Designing a minibinder for the aspartate carbamoyltransferase regulatory chain

A lone phenylalanine sits in a loop of the binding site on the aspartate carbamoyltransferase regulatory chain from Methanocorpusculum labreanum, the target of this 63-residue minibinder.

Target sequence: MVRAISDGIVISPIKNGTVIDHITPGEGLTVLRILGIRDGTNVTVIVASNVPSSRGGRKDMVKIENRELLKDEVDKIALVAPDATISIIRNFKVSVKKPVEVPKQIIGVIKCPNPNCITNTKEPVQSRFVVHPRGFRCQYCDSLISCEMDIGDYI

Starting binder: MIRIEDLVEVTDPDGRRYYRARVIWDDDQVDDPLPDILNVRVSPSGNERVIVSEGPPPPFRRL

Folding the sequences together gives this model.
């Protein structure tokens, strides 16, 4: 719970919800978009952006009140934040804590950047991508979403 | 519990407001404490969204 007081802000521990930690720096708001968490919802969301990480370097972190994640949602998060951890909070306590895992095949999640790809036509063909050393490679047209590109724009 | 105190208003180059503040971090639901001095942006419609960052906080965009 976030409470404004006359000379500050107090953020209480959440009773139930999810913490997504060790997110790739800059991707915390992308994670919220992937989860469909829009402004004006009646739940507390805290984002720490570009903060120091105990693992070295920088990270983002997101804490969300009253939300537990589906497996499909966690798989999408893994694409933008492959080093993230998910903590499920129940009754103020960390109930489950585990790392995300990037799927070997990514089906129906990533939009191919090639507008001429068969998966971007009216044909009933889902996208298929595999992990590549330089990013994600489309299995139909061989297009690459490189590590320089923001994968969150294609999810 | 996270307490954000001593807020000093800052205006970014785009004219949007945020705060520089002292953060007292006592929260065992996350792995790392935040640094003592951070930039803070709060949702204009309320206190339901809080962003803290060492650099300028990103603006609230369509989520």

All structures here are computed, and each outcome is a prediction drawn from a modelled interface rather than a measurement. Each variant makes substitutions in the reference, the best binder so far, and is compared with it.

1. Problem: What do I4W, D27Q and S45H do to the starting binder? Solution: The variant probably comes out behind in the prediction and is dropped. In the binder's first strand, Trp4 touches target Val2, Ala4 and Ile9 but loses the backbone hydrogen bond Ile4 makes to target Ile9. Neutral Gln27 gives up a salt bridge to target Lys63, and His45 finds no steady partner. Either loss could matter.

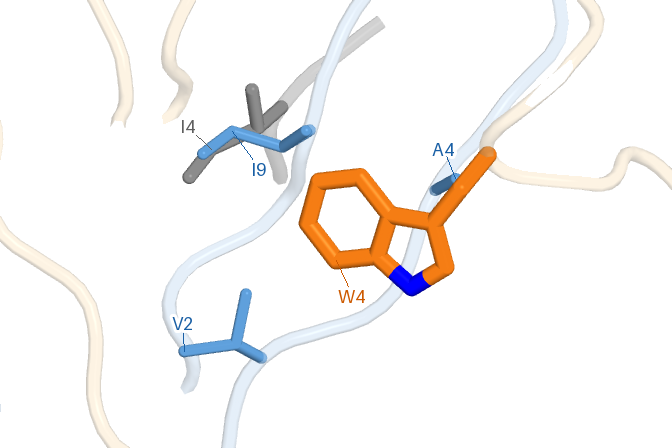
I4W near target Val2, Ala4 and Ile9, with the old binder laid onto the new pose, the old side chain gray, the new one orange and target residues blue. Only one of the repeated predictions is pictured each time, with dashes for its possible hydrogen bonds; some don't hold up in repeat predictions, and the text doesn't count them.

2. Problem: How do Q29D, E48H and S53N fare? Solution: The prediction is about level, so the reference stays. Binder loop residue 29 trades hydrogen bonds to the backbone of target Ile14 and Phe92 for a salt bridge with target Lys63. His48 adds contacts with target Asn42 and Val43, while Asn53 rests on target Ser49 as serine does. Gains and losses may cancel.

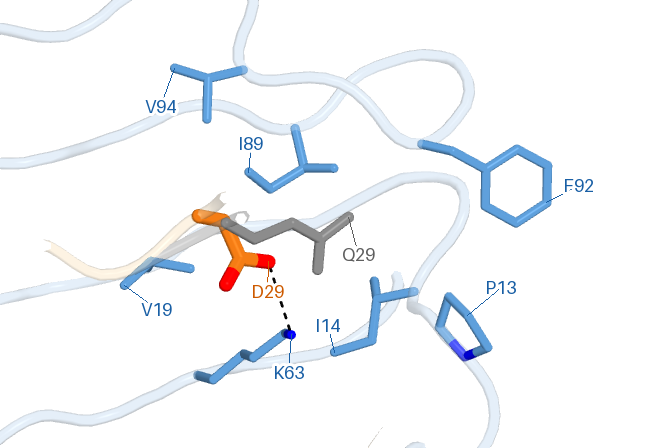
Q29D among target Ile14, Val19, Lys63, Ile89 and Phe92.

3. Problem: What follows from Q29R, E48L, R49V and P58E? Solution: This variant roughly ties and is not kept. The pose shifts, and binder Val49 pairs with the backbone of target Val45 and Val47, giving up arginine's hydrogen bonds to target Arg38 and Thr41. Arg29 keeps target Phe92 but leaves Lys63, Leu48 lies against target Val45, and Glu58 still meets target Leu29.

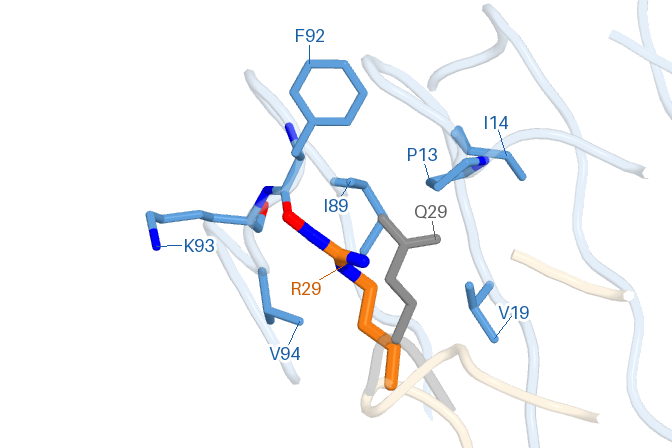
Q29R with target Pro13, Ile89, Phe92 and Val94.

4. Problem: Where do D31Y, L34W and S43H leave the design? Solution: It comes out about even, and the reference stands. The binder's bulky Trp34 reaches beyond target Val51 to Ala48, Lys59 and Met61, and His43 hydrogen-bonds to target Asp39. Tyr31, however, gives up aspartate's bonds to target His22 and Lys97, perhaps offsetting the added packing.

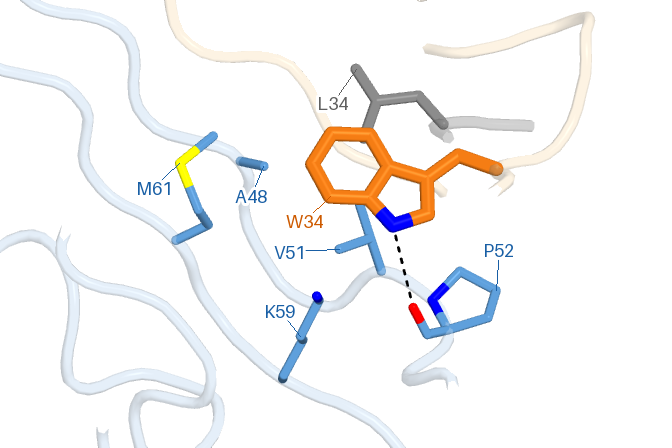
L34W beside target Ala48, Val51, Pro52, Lys59 and Met61.

5. Problem: What is the effect of D27N, E48T and R49M? Solution: The prediction hardly moves, and none is retained. In a shifted pose, binder Met49 exchanges arginine's polar contacts for hydrophobic target Val2, Ile9 and Ile11, while Thr48 leans on target Val45. Possibly cancelling this, Asn27 loses the salt bridge to target Lys63, and the binder's first strand loses backbone pairing.

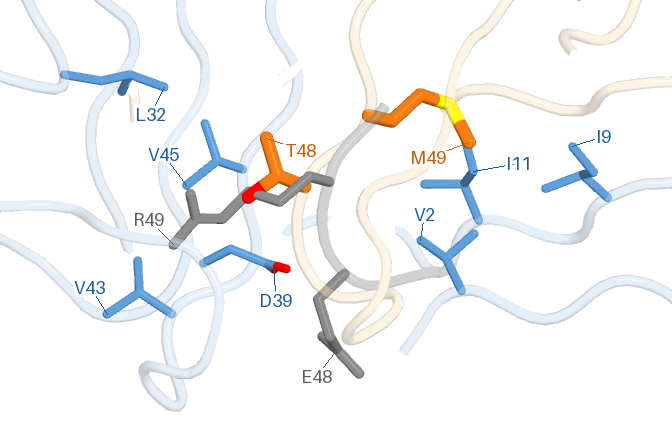
R49M and E48T with target Val2, Ile9, Ile11 and Val45.

6. Problem: How does the pair E48I and R49I compare? Solution: It comes out ahead in the prediction and becomes the reference. In the binder's fifth strand, Ile49 takes over Val50's backbone bonds to target Val45 and Val47 and its packing against target Val2 and Ile11. Ile48 trades a backbone bond for contact with target Leu32 and Arg38. Isoleucine favors strands and nonpolar surroundings, which plausibly suits this site, though neither substitution is tested alone.

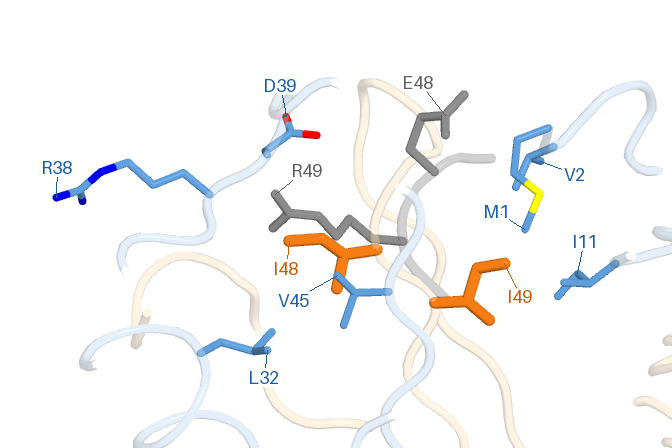
R49I and E48I among target Val2, Ile11, Leu32, Arg38 and Val45.

7. Problem: What happens with L7P, I49Y and V52G? Solution: The result is a near tie, leaving the reference unchanged. Binder Tyr49 preserves the strand pairing and lies against target Ile9, Ile11 and Thr44, so a ring apparently fits. Pro7 gains target Ile5 and Ser6, while Gly52, lacking a side chain, nearly loses target Ser49.

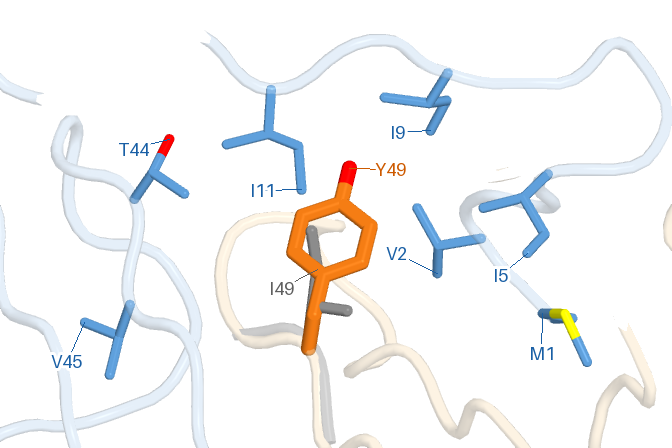
I49Y near target Ile9, Ile11, Thr44 and Val45.

8. Problem: What do S43R and S45D do in the binder's fourth strand? Solution: They put the variant behind in the prediction, and it is set aside. Both serines hydrogen-bond to target Asp39. Arg43 offers a salt bridge instead, but Asp45 only grazes target Gly40 and Thr41, and binder Pro44 and Asn47 lose target Asp39 too. Repulsion between the aspartates may contribute.

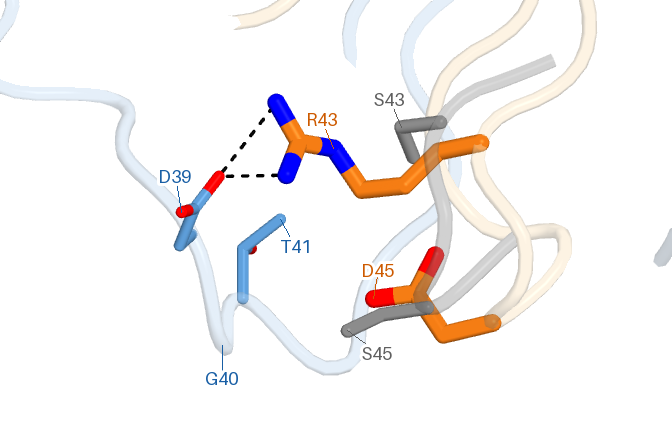
S45D and S43R with target Asp39, Gly40 and Thr41.

9. Problem: How do I48V, I49Y and V50I perform together? Solution: Neither design clearly leads, so the reference remains. The binder's shorter Val48 only brushes target Leu32 and Arg38, Tyr49 holds the backbone pairing, and residue 50 moves from target Val47 to Leu29. The packing seems rearranged without net gain.

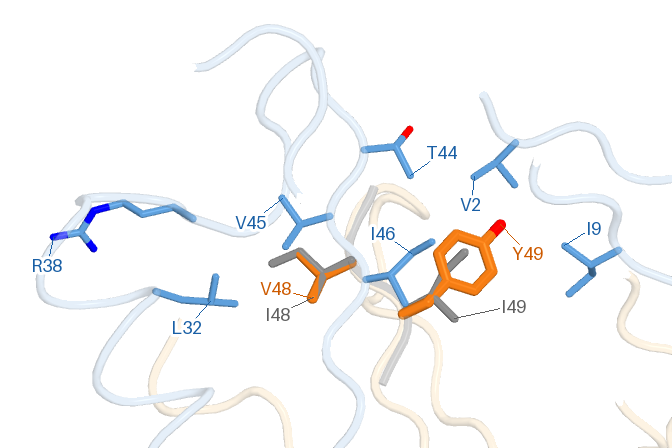
I49Y and I48V beside target Val2, Ile9, Leu32, Arg38 and Thr44.

10. Problem: What comes of L7P, I49R and V50I? Solution: The variant comes out far behind in the prediction and is discarded. Binder Arg49 cedes both the contact with target Ile11 and the backbone bond to target Val47 to Ile50. Pro7 meets target Asp7 and Gly8, while binder Ser43 lets go of target Asp39. A charge at 49 likely suits the hydrophobic patch poorly, although three substitutions share this result.

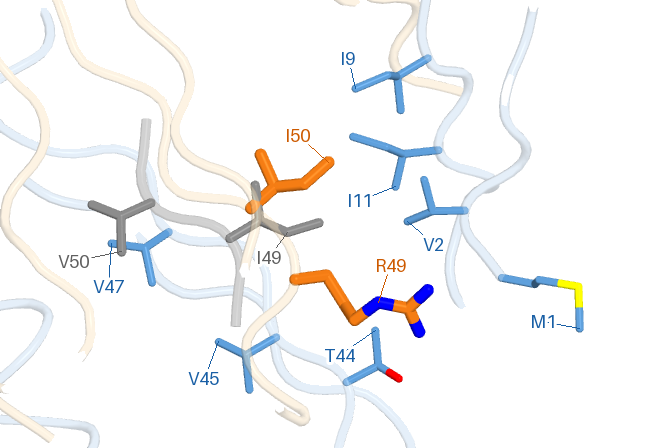
I49R and V50I with target Val2, Ile11, Thr44, Val45 and Val47.

11. Problem: What if S43R and S45D are combined with S53N and E54D? Solution: The prediction puts this variant ahead, and all four enter the reference. Binder Ser53 hydrogen-bonds to target Asn50 and Arg58, whereas Asn53 pairs with the backbone of target Ser49, bonds twice to Asn50 and lies against Val51. Arg43 and Asp54 have no steady partners, and Asp45 sits near the like charge of target Asp39. Since the first two substitutions fall behind by themselves in variant 8, the gain points to S53N and E54D, perhaps through longer strand pairing.

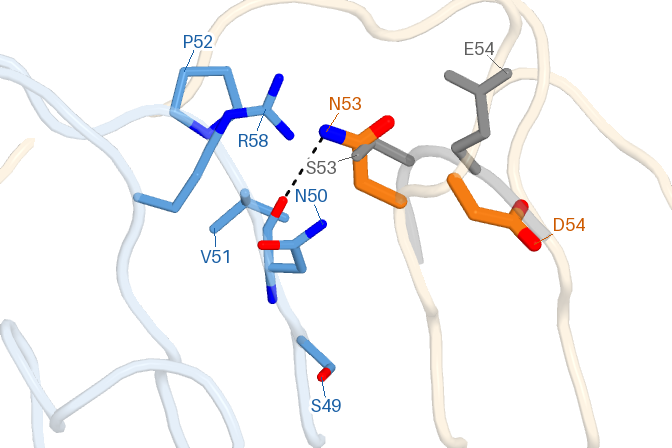
S53N and E54D near target Ser49, Asn50, Val51 and Arg58.

12. Problem: How do W25F, I49M and N53D compare? Solution: They finish about level and are not carried forward. Binder Phe25 keeps target Ala48 but loses Met61, and Met49 touches target Ile9 instead of Val2, Ile11 and Ile46. Asp53 exchanges bonds to target Asn50 for a salt bridge with target Arg58. Backbone pairing survives at both 49 and 53, which may explain the tolerance.

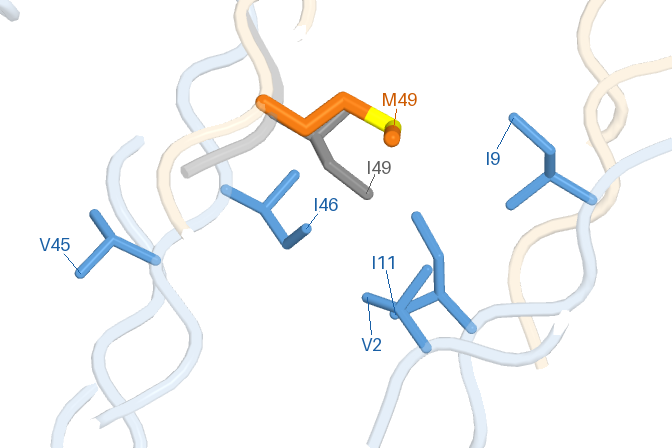
I49M among target Val2, Ile9, Ile11, Val45 and Ile46.

13. Problem: Where do I49H, V50I, V52G and N53S place the variant? Solution: It lands far behind in the prediction, and the reference holds. The binder's more polar His49 leaves target Val2, Ile11 and Ile46, and backbone pairing passes to Ile50 and Gly52. Ser53 retains none of asparagine's hydrogen bonds. The strand appears to slip by one residue, but no single substitution can be blamed.

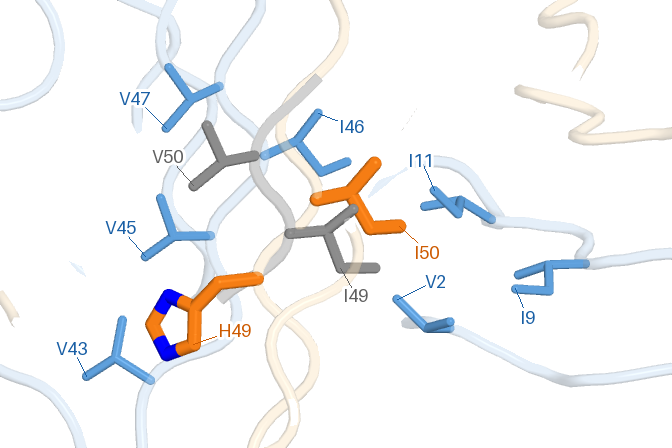
I49H and V50I with target Val2, Ile11, Val45, Ile46 and Val47.

14. Problem: What do the loop substitutions L7P, L34I and P56G bring? Solution: This set comes out ahead in the prediction and gives the new reference. Binder Pro7 lies on target Ile5, Ser6 and Gly8, where leucine meets Gly8 and Ile9. Ile34 keeps target Val51 and swaps Lys59 for nonpolar Met61, while Gly56 just grazes target Asn50. Better-fitting loops are a possible cause, with the individual contributions unresolved.

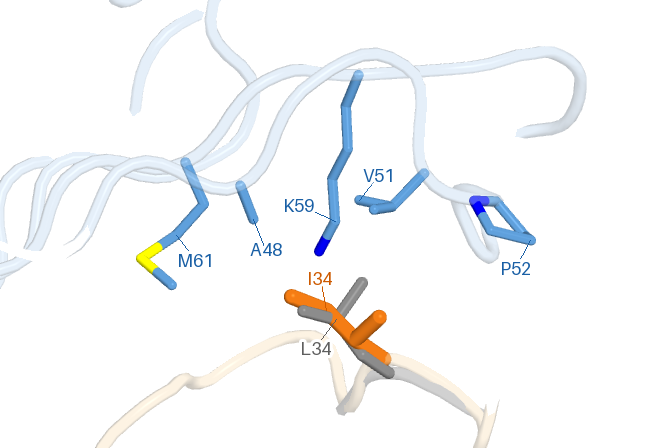
L34I beside target Ala48, Val51, Lys59 and Met61.

15. Problem: How does the design respond to R17A and D32Y? Solution: It falls behind in the prediction, so neither is adopted. Binder Asp32 forms a salt bridge with target Lys59 and hydrogen bonds to target His22 and Ser54, whereas Tyr32 merely rests against target Pro52, Ser53 and Ser54. Binder residue 17 scarcely reaches target Val2 either way, making the lost polar network the likelier cause.

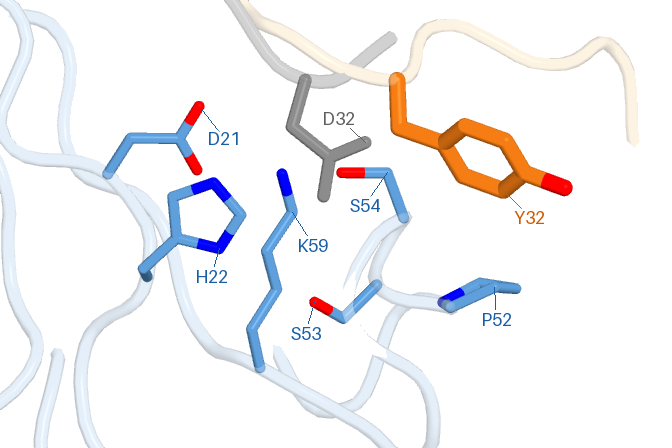
D32Y among target Asp21, His22, Pro52, Ser54 and Lys59.

16. Problem: What results from I49Y, V50I and V52G? Solution: The trio comes out behind in the prediction and is not kept. Binder Tyr49 maintains the backbone bonds, but Ile50 and Gly52 lose most of the valines' contact with target Val47 and Ser49. Tyrosine also appears in the level variants 7 and 9, so weakening both valine contacts together may be the cost, though the reference also differs.

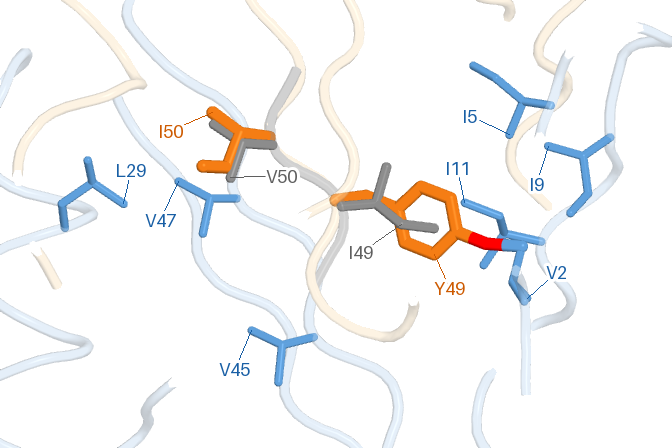
I49Y and V50I near target Val2, Ile11, Leu29, Val45 and Val47.

17. Problem: How do P35I, N53S, G56P and R61D fare? Solution: The prediction places them slightly behind, and the reference stays. Binder Ile35 loses target Pro52, Asp61 loses arginine's contacts with target Gly26 and Leu29, and Pro56 has no steady partner. Ser53 packs less but still bonds to target Ser49 and Asn50, which may limit the damage.

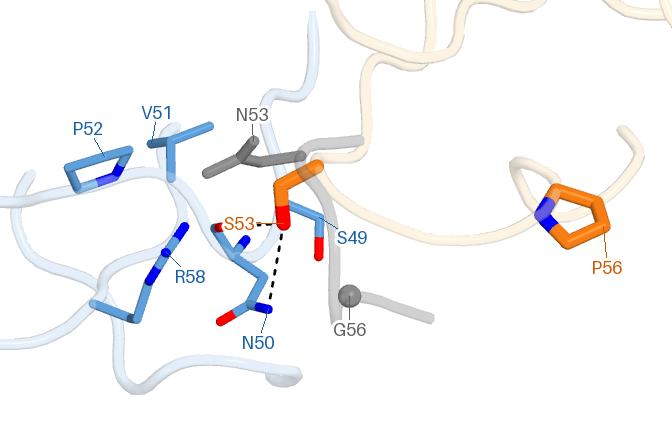
N53S and G56P with target Ser49, Asn50, Val51 and Pro52.

The best design is variant 14, which comes out far ahead of the start in the prediction and has a confidently modelled interface. It carries L7P, L34I, S43R, S45D, E48I, R49I, S53N, E54D and P56G.

Final binder: MIRIEDPVEVTDPDGRRYYRARVIWDDDQVDDPIPDILNVRVRPDGNIIVIVNDGGPPPFRRL

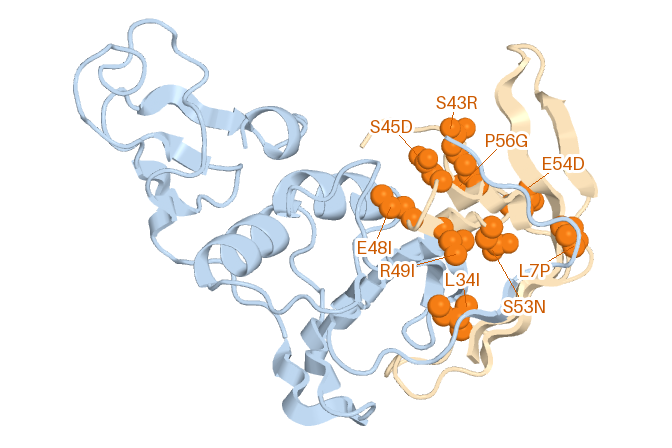
The whole final complex, with the target pale blue, the binder pale orange and side chains that differ from the start as orange spheres.

The predictions favor a binder that pairs backbones with two target strands. Binder Ile2 and Ile4 bond to target Ile11 and Ile9, while binder Asn47, Ile49, Ile51 and Asn53 run along target Val45, Val47 and Ser49. Binder position 49 appears to want a hydrophobic side chain facing target Ile9, Ile11 and Ile46. Isoleucine at both 48 and 49 is favored, with methionine and sometimes tyrosine tolerated at 49. Valines at 50 and 52 and the Asn53 and Asp54 pair complete this stretch.

In the binder's loops, the predictions favor Asp32 beside target His22, Ser54 and Lys59, along with Pro7, Ile34 and Gly56 as a set. They argue against arginine or histidine at 49, both seen with shifted strand pairing, and against tyrosine at 32 or replacing both valines at once, although each warning rests on combined substitutions. S43R with S45D is also disfavored on its own, even though the best design carries both.